# Nanobody swaps against a Prevotella winged helix-turn-helix domain

A phenylalanine on a helix of the target, a winged helix-turn-helix domain from Prevotella, lies where all three binding loops of the starting nanobody meet. Structures and changes in binding described here are computed predictions, not measurements.

Target: MVEKKNVTKTTTKRTATKKACVKKAPVKVDLSSENVGFKAGDVYNALVAENRGLAVSEIAKTANISIEEAYLGIGWLLKEGKINSEDEKLVLA

Starting nanobody: QVQLQESGGGLVQAGGSLRLSCAASGSFSRIYRMGWYRQAPGKQRELVAAINYRGIIEYANSVKGRFTISRDNAANTVYLQMNSLKPEDTAVYYCNVQPIFRDGSLDEYWGQGTQVTVSS

Structure prediction before any mutation:
Amino acid sequence: MVEKKNVTKTTTKRTATKKACVKKAPVKVDLSSENVGFKAGDVYNALVAENRGLAVSEIAKTANISIEEAYLGIGWLLKEGKINSEDEKLVLA
Amino acid sequence: QVQLQESGGGLVQAGGSLRLSCAASGSFSRIYRMGWYRQAPGKQRELVAAINYRGIIEYANSVKGRFTISRDNAANTVYLQMNSLKPEDTAVYYCNVQPIFRDGSLDEYWGQGTQVTVSS
């Protein structure tokens, strides 16, 4: 997919000393291998629970994780051959 | 390279209580999900209760209000407190653990099973 370049990423959550914000800071995603494993578990479990193909947004909602986190888990599971992509949905392999 | 040590099963009268425990050890870094499944003779193995790394808990409808799952992250141990036991709870109970290894791999391991028998 095309990378979006208009968002500055950092490894820390939230900028320091922000006033009580009306809107949320951008989600920062832990890029460690262990966190990828946790998100892969969340994605896999969502697919098992629903027992049908799910779009990325449905996975994120079912697992209660961000879209960014869902993509981390999806990428890992695709590489491991535990899920497949079909018609813009993810299915158990 | 994961070992599961189960304990706590046995024979109990209806209305009684048992506590199962399962300790995981091995070369994993963290644990994604731990839980208990059971299998009665002639039936398929079914989920009883599970708890994931965020503390999200899942119970079978048949045990809600009677069974309580908890985990001790420092000991990599999961517990199942089973109260108000009924004869229909009679089954072999299996610990199920999904560890995460340092490279991010996720896998699944099963205990040997422990018999729980509830007499009327």

Numbering runs sequentially along each chain, without an antibody scheme. Target Phe38 is surrounded by the binder's Arg30 and Tyr32 (CDR1), Tyr53 (CDR2) and Ile100 (CDR3). Nearby, target Asp42 forms hydrogen bonds with both tyrosines and a salt bridge with binder Arg54. Each round makes swaps in the current lead, initially the starting nanobody, and is judged against it.

## Round 1: F101G

With F101G in CDR3, the nanobody is predicted to bind much more tightly and becomes the current lead. Binder Phe101 only grazes target Glu34, and glycine makes no stable contact. The gains lie further along the loop: the Arg102 backbone hydrogen-bonds to target Trp76, Asp103 meets target Glu80, and Ser105 meets target Tyr44. Glycine's flexibility may let the loop settle against this surface.

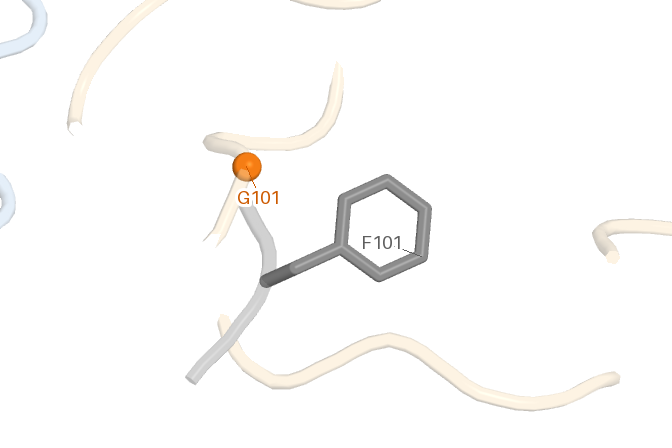
F101G with the old binder overlaid on the new pose, old side chain gray and new orange; target residues, blue in close-ups, are too distant to appear. Throughout, dashed lines are the polar contacts of just the one model drawn; the description keeps to bonds found in a majority of the models.

## Round 2: I100L+D103W

The CDR3 pair I100L+D103W is predicted to bind much more weakly. Binder Leu100 spreads across target Glu34, Gly37, Phe38 and Trp76, but Trp103 finds no partner and forfeits the aspartate's salt bridge to target Lys82. That loss may outweigh the broader packing, although neither swap is tested alone.

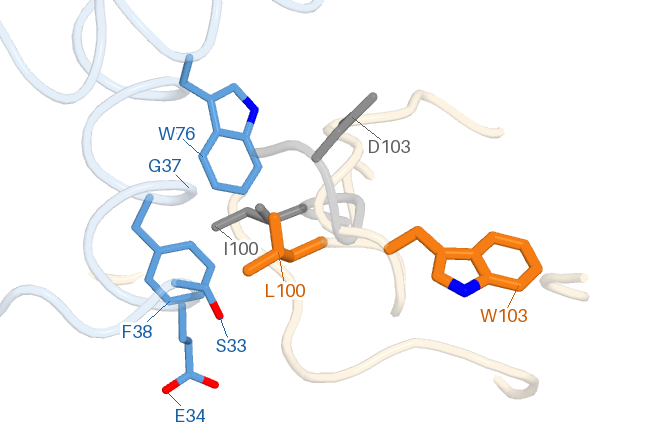
I100L+D103W with target Ser33, Glu34, Gly37, Phe38 and Trp76.

## Round 3: R102S

Predicted binding is much weaker after R102S. The backbone hydrogen bond from this CDR3 position to target Trp76 disappears, and serine merely brushes target Ser33. The binder shifts, and its Asp103 leaves target Glu80 and Lys82. Since the arginine bonds through its backbone, the effect probably reflects loop placement.

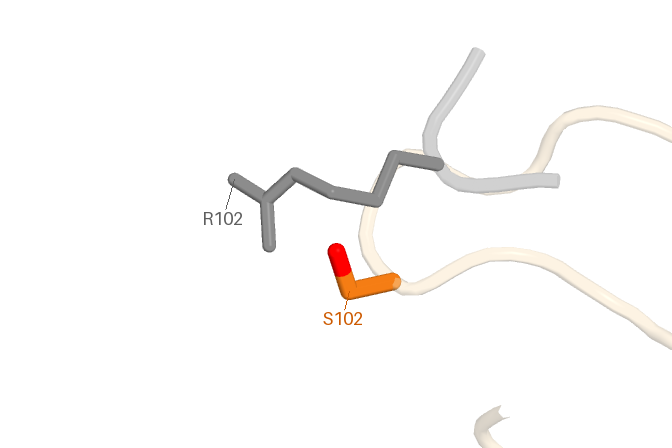
R102S, with no target residue close enough to draw.

## Round 4: R54L+I100Y

R54L+I100Y gives a variant predicted to bind much more weakly, with no reliable placement on the target. In CDR2, leucine cannot reproduce Arg54's salt bridge to target Asp42 or its hydrogen bonds to the backbone of target Ala63 and Asn64. In CDR3, tyrosine may crowd the space Ile100 occupies against target Phe38 and Gly41. Either could be responsible.

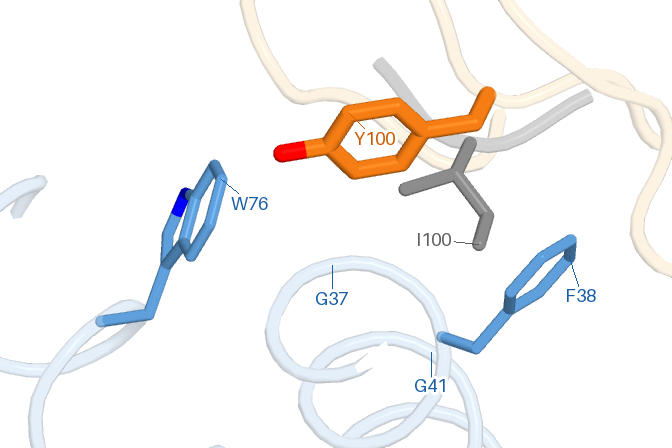
I100Y laid onto the earlier pose, with target Gly37, Phe38, Gly41 and Trp76.

## Round 5: E58N

The CDR2 swap E58N is predicted to make the nanobody bind more weakly. Neither side chain holds a contact with the target, yet the pose moves, separating binder Arg102 from target Trp76 and binder Asp103 from target Glu80 and Lys82. The contacts do not explain how the swap causes this.

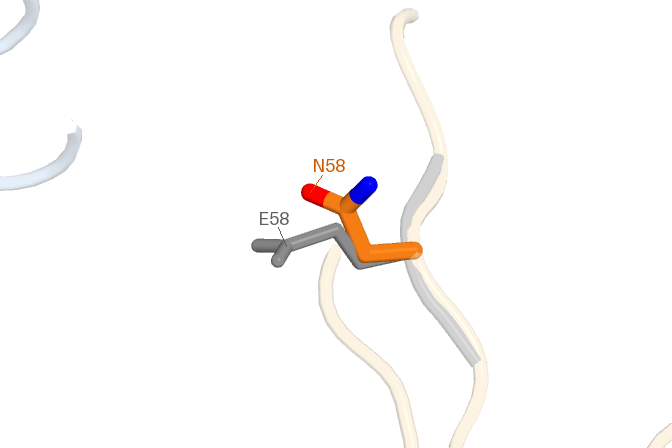
E58N, with no target residue within drawing range.

## Round 6: P99V+G104H

Carrying P99V+G104H in CDR3, the design is predicted to bind more tightly and takes over as the current lead. Binder position 99 stays off the target, while His104 rests against target Ser33 and Trp76, which glycine only skims or misses. The pose adjusts: binder Arg102 releases target Trp76, and binder Arg30 gains a salt bridge to target Glu34. Ring packing may help, but so may freeing the backbone from proline.

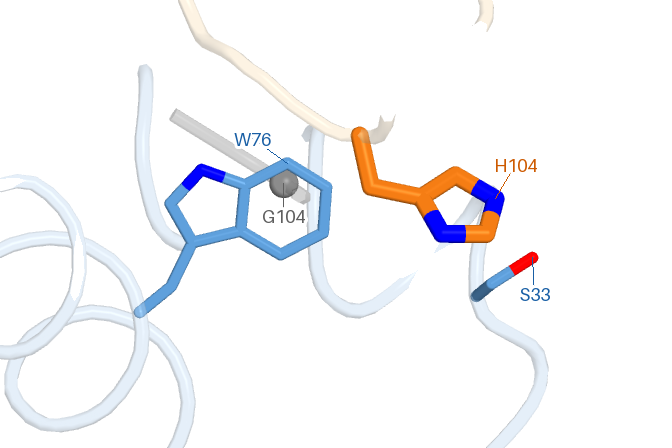
G104H beside target Ser33 and Trp76.

## Round 7: Y53L

Y53L in CDR2 is predicted to bind much more weakly, and no dependable pose emerges. Binder Tyr53 lies against target Phe38 and Asp42 while hydrogen-bonding to target Lys39 and Asp42. Leucine offers neither the flat ring nor the hydroxyl, which plausibly accounts for the decline.

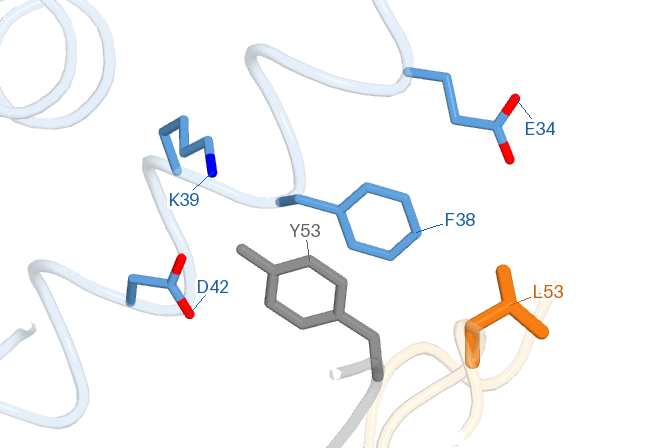
Y53L with target Glu34, Phe38, Lys39 and Asp42.

## Round 8: Y53W

A larger ring, Y53W, is predicted to bind much more weakly too. Tryptophan still touches target Phe38 but loses the hydrogen bonds to target Lys39 and Asp42. Neighboring binder Arg54 leaves the backbone of target Ala63 and Asn64 and approaches the like-charged target Lys39. Aromatic character alone appears insufficient.

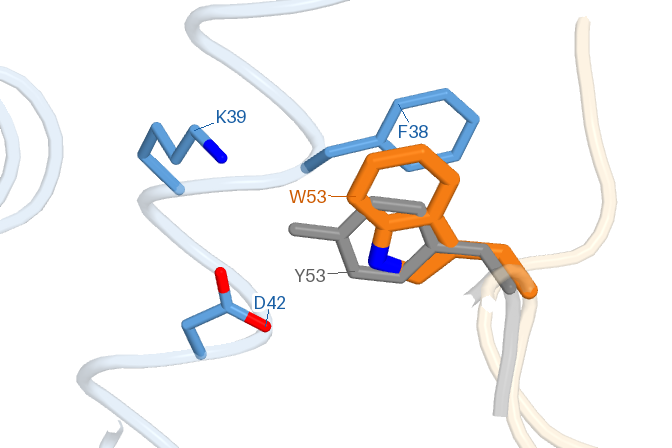
Y53W with target Phe38, Lys39 and Asp42.

## Round 9: Y53F+I100A

For Y53F+I100A, the prediction is much weaker binding without a credible pose. Phenylalanine removes only the hydroxyl of binder Tyr53, its link to target Lys39 and Asp42. Alanine shortens binder Ile100, which in the current lead contacts target Gly37 and Trp76. The result fits a need for the hydroxyl but does not isolate it.

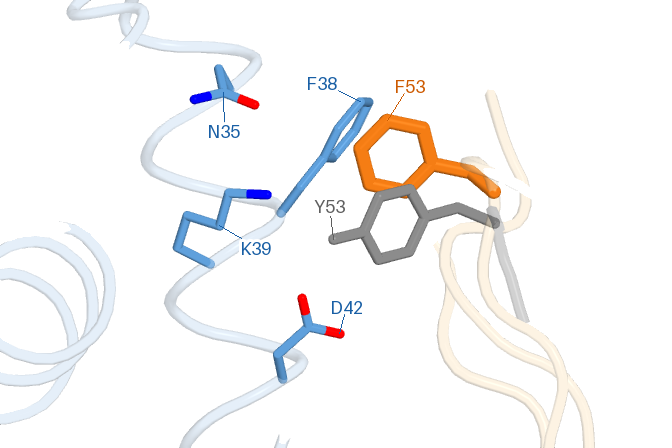
Y53F with target Asn35, Phe38, Lys39 and Asp42.

## Round 10: Y32L+S105K

The Y32L+S105K variant is predicted to bind more weakly. In CDR1, Leu32 keeps contact with target Phe38 but gives up tyrosine's hydrogen bonds to the target's Asp42 side chain and Gly41 and Asp42 backbone. In CDR3, Lys105 reaches target Glu80, which serine hardly touches. Binder Arg30 also loses its salt bridge to target Glu34, so the polar losses likely dominate.

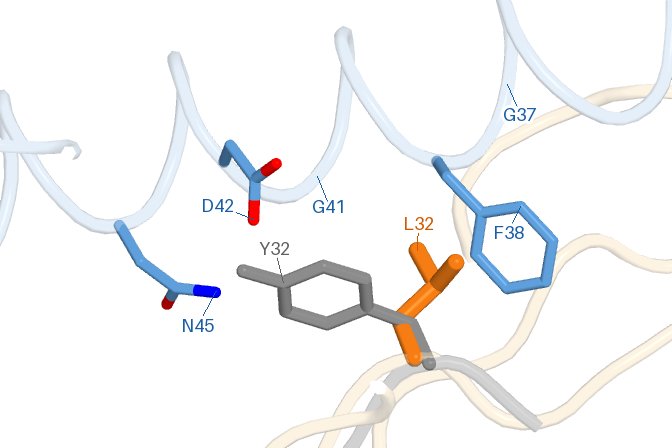
Y32L with target Gly37, Phe38, Gly41, Asp42 and Asn45.

## Round 11: R54H

On its own, R54H is predicted to bind much more weakly. Histidine hydrogen-bonds to target Asp42, but the salt bridge and the bonds to the backbone of target Ala63 and Asn64 vanish. Binder Tyr53 loses its hold on target Asp42 as well. Arginine's length and positive charge seem to support the surrounding network.

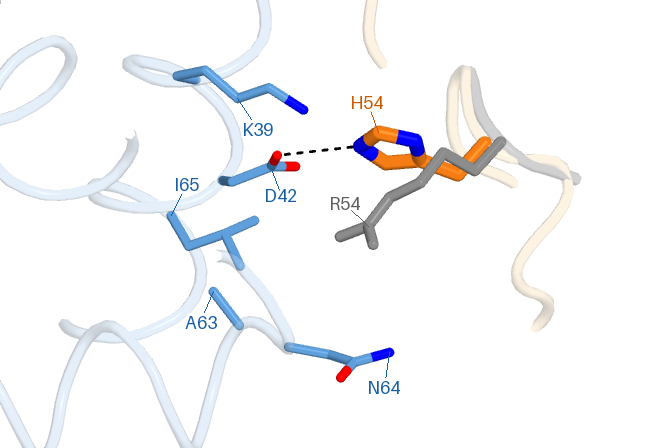
R54H with target Lys39, Asp42, Ala63, Asn64 and Ile65.

## Round 12: Y53H+H104A

Much weaker binding is predicted for Y53H+H104A. Binder His53 touches target Phe38 without tyrosine's hydrogen bonds, and binder Arg54 again drifts toward target Lys39. Binder Ala104 retains target Trp76 but loses target Ser33. The resemblance to Y53W points toward position 53, though the alanine may contribute.

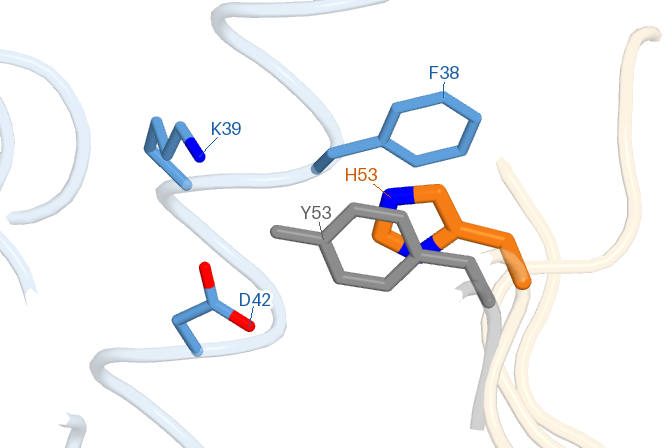
Y53H with target Phe38, Lys39 and Asp42.

## Round 13: R30K+L106K

With R30K+L106K, the nanobody is predicted to bind much more weakly. Binder Lys30 preserves arginine's packing and its salt bridge to target Glu34. Binder Lys106 in CDR3, however, abandons leucine's packing against target Gly41 and Tyr44 and its backbone hydrogen bonds to target Glu80 and Lys82. Binder Ile100 and His104 also leave target Trp76. Charging a hydrophobic anchor is the likelier cause.

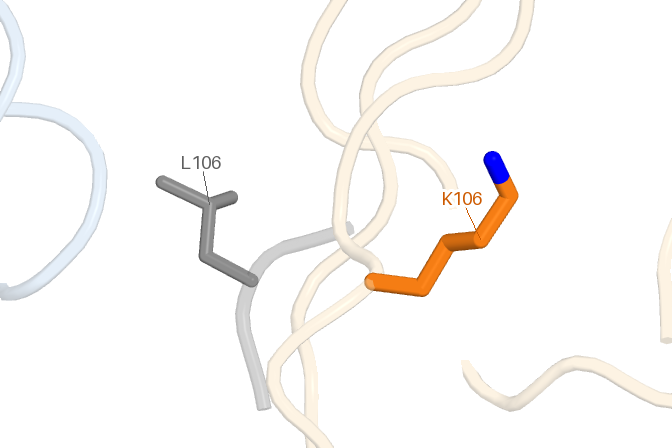
L106K, with no target residue near enough to show.

## Round 14: R102D+S105T

R102D+S105T in CDR3 is predicted to bind more tightly and is carried forward as the current lead. Binder position 102 has no lasting target contact before or after, unlike in round 3. Binder Thr105 sits against target Glu80, where serine makes only glancing contact. The added methyl group may improve the fit, although an indirect effect of the charge reversal cannot be excluded.

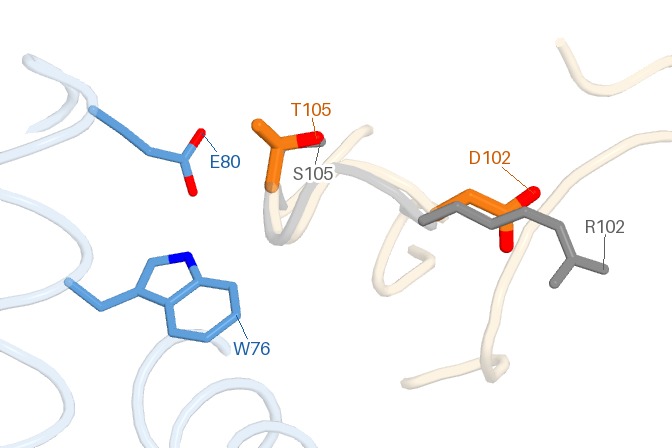
R102D+S105T with target Trp76 and Glu80.

## Round 15: Y32W+T105V

The combination Y32W+T105V is predicted to bind more weakly. Binder Trp32 keeps a hydrogen bond to target Asp42 and reaches target Asn45, but its backbone partner becomes target Phe38 in place of Gly41 and Asp42. Binder Val105, lacking a hydroxyl, moves from target Glu80 to Tyr44 and Leu77. The pose shifts, breaking binder Arg30's salt bridge to target Glu34 and binder Gln98's hydrogen bond to target Asn45. The new packing apparently fails to compensate.

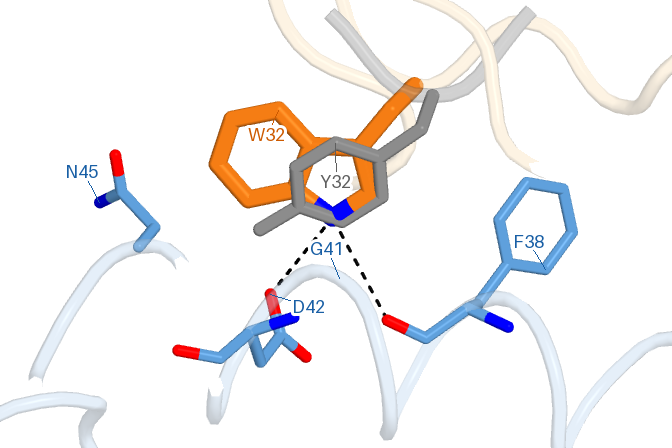
Y32W with target Phe38, Gly41, Asp42 and Asn45.

## Round 16: Q98D+H104Y

After Q98D+H104Y in CDR3, predicted binding is much weaker. The shorter, charged Asp98 loses glutamine's hydrogen bond to target Asn45. Binder Tyr104 maintains contact with target Trp76 and adds target Ser33. The missing bond is the visible cost, but the two swaps cannot be separated.

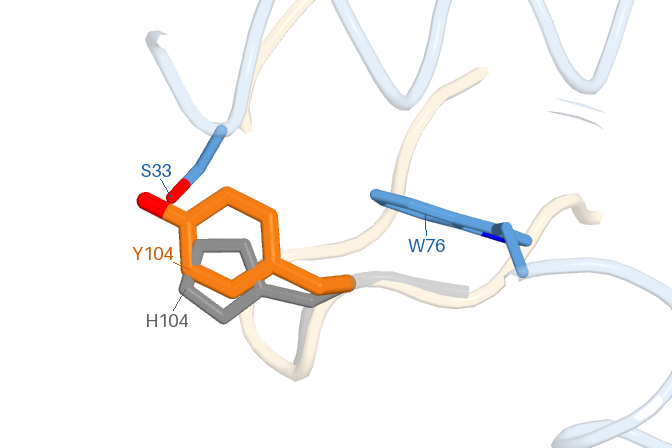
H104Y with target Ser33 and Trp76.

## Round 17: I31K+Y32K

The CDR1 pair I31K+Y32K is predicted to bind much more weakly. Binder Lys31 forms a salt bridge with target Glu34, whereas isoleucine only brushes target Phe38. Binder Lys32 loses tyrosine's hydrogen bonds and nearly all its packing. The pose moves, pulling binder Arg30 off target Glu34 and Phe38. Binder Arg33 pairs with target Asp42 but nears the like-charged Lys39. New salt bridges seem a poor exchange for the tyrosine's fit.

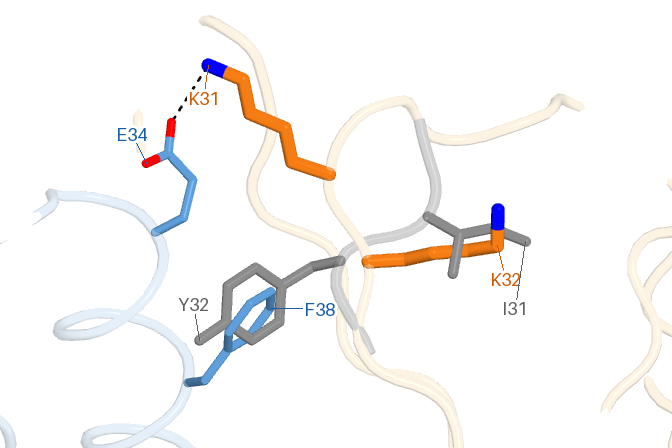
I31K+Y32K with target Glu34 and Phe38.

## The final design

The best design overall comes from round 14 and carries P99V+F101G+R102D+G104H+S105T, all in CDR3. It is predicted to bind much more tightly than the starting nanobody, with a confidently modelled interface.

Final nanobody: QVQLQESGGGLVQAGGSLRLSCAASGSFSRIYRMGWYRQAPGKQRELVAAINYRGIIEYANSVKGRFTISRDNAANTVYLQMNSLKPEDTAVYYCNVQVIGDDHTLDEYWGQGTQVTVSS

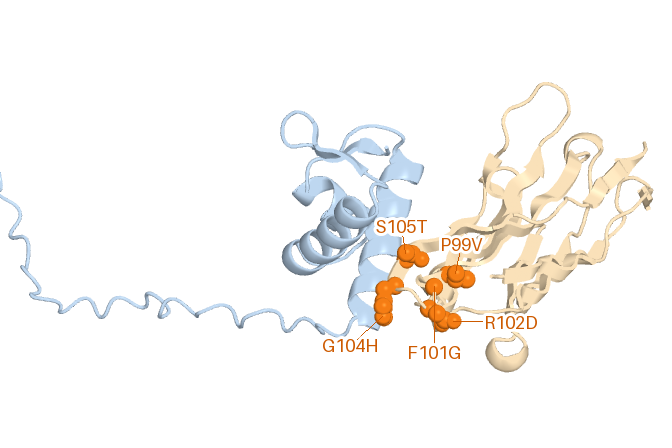
The final complex, with the target pale blue, the binder pale orange and side chains that differ from the start as orange spheres.

## What the target wants

The predictions favor packing around target Phe38 combined with a polar network on target Asp42. Binder Tyr32 and Tyr53 each supply a ring and a hydroxyl, while Arg54 supplies positive charge and reach to the backbone of target Ala63 and Asn64. Single swaps support Tyr53 and Arg54 directly; the evidence for Tyr32 comes from pairs. At the edge, a positive residue at binder position 30 complements target Glu34.

In CDR3, the favored arrangement has Gln98 hydrogen-bonding to target Asn45, aliphatic Ile100 against target Gly37, Phe38 and Trp76, and flexible glycine at 101. His104 lies against target Trp76, small polar Thr105 against target Glu80, and hydrophobic Leu106 against target Gly41 and Tyr44, with its backbone bonded to target Glu80 and Lys82.

The predictions argue against replacing either tyrosine, shortening Arg54, bringing positive charge near target Lys39 and, less directly, charging binder positions 98 or 106. Extra contacts do not guarantee tighter predicted binding, and swaps away from the interface can still disturb the pose.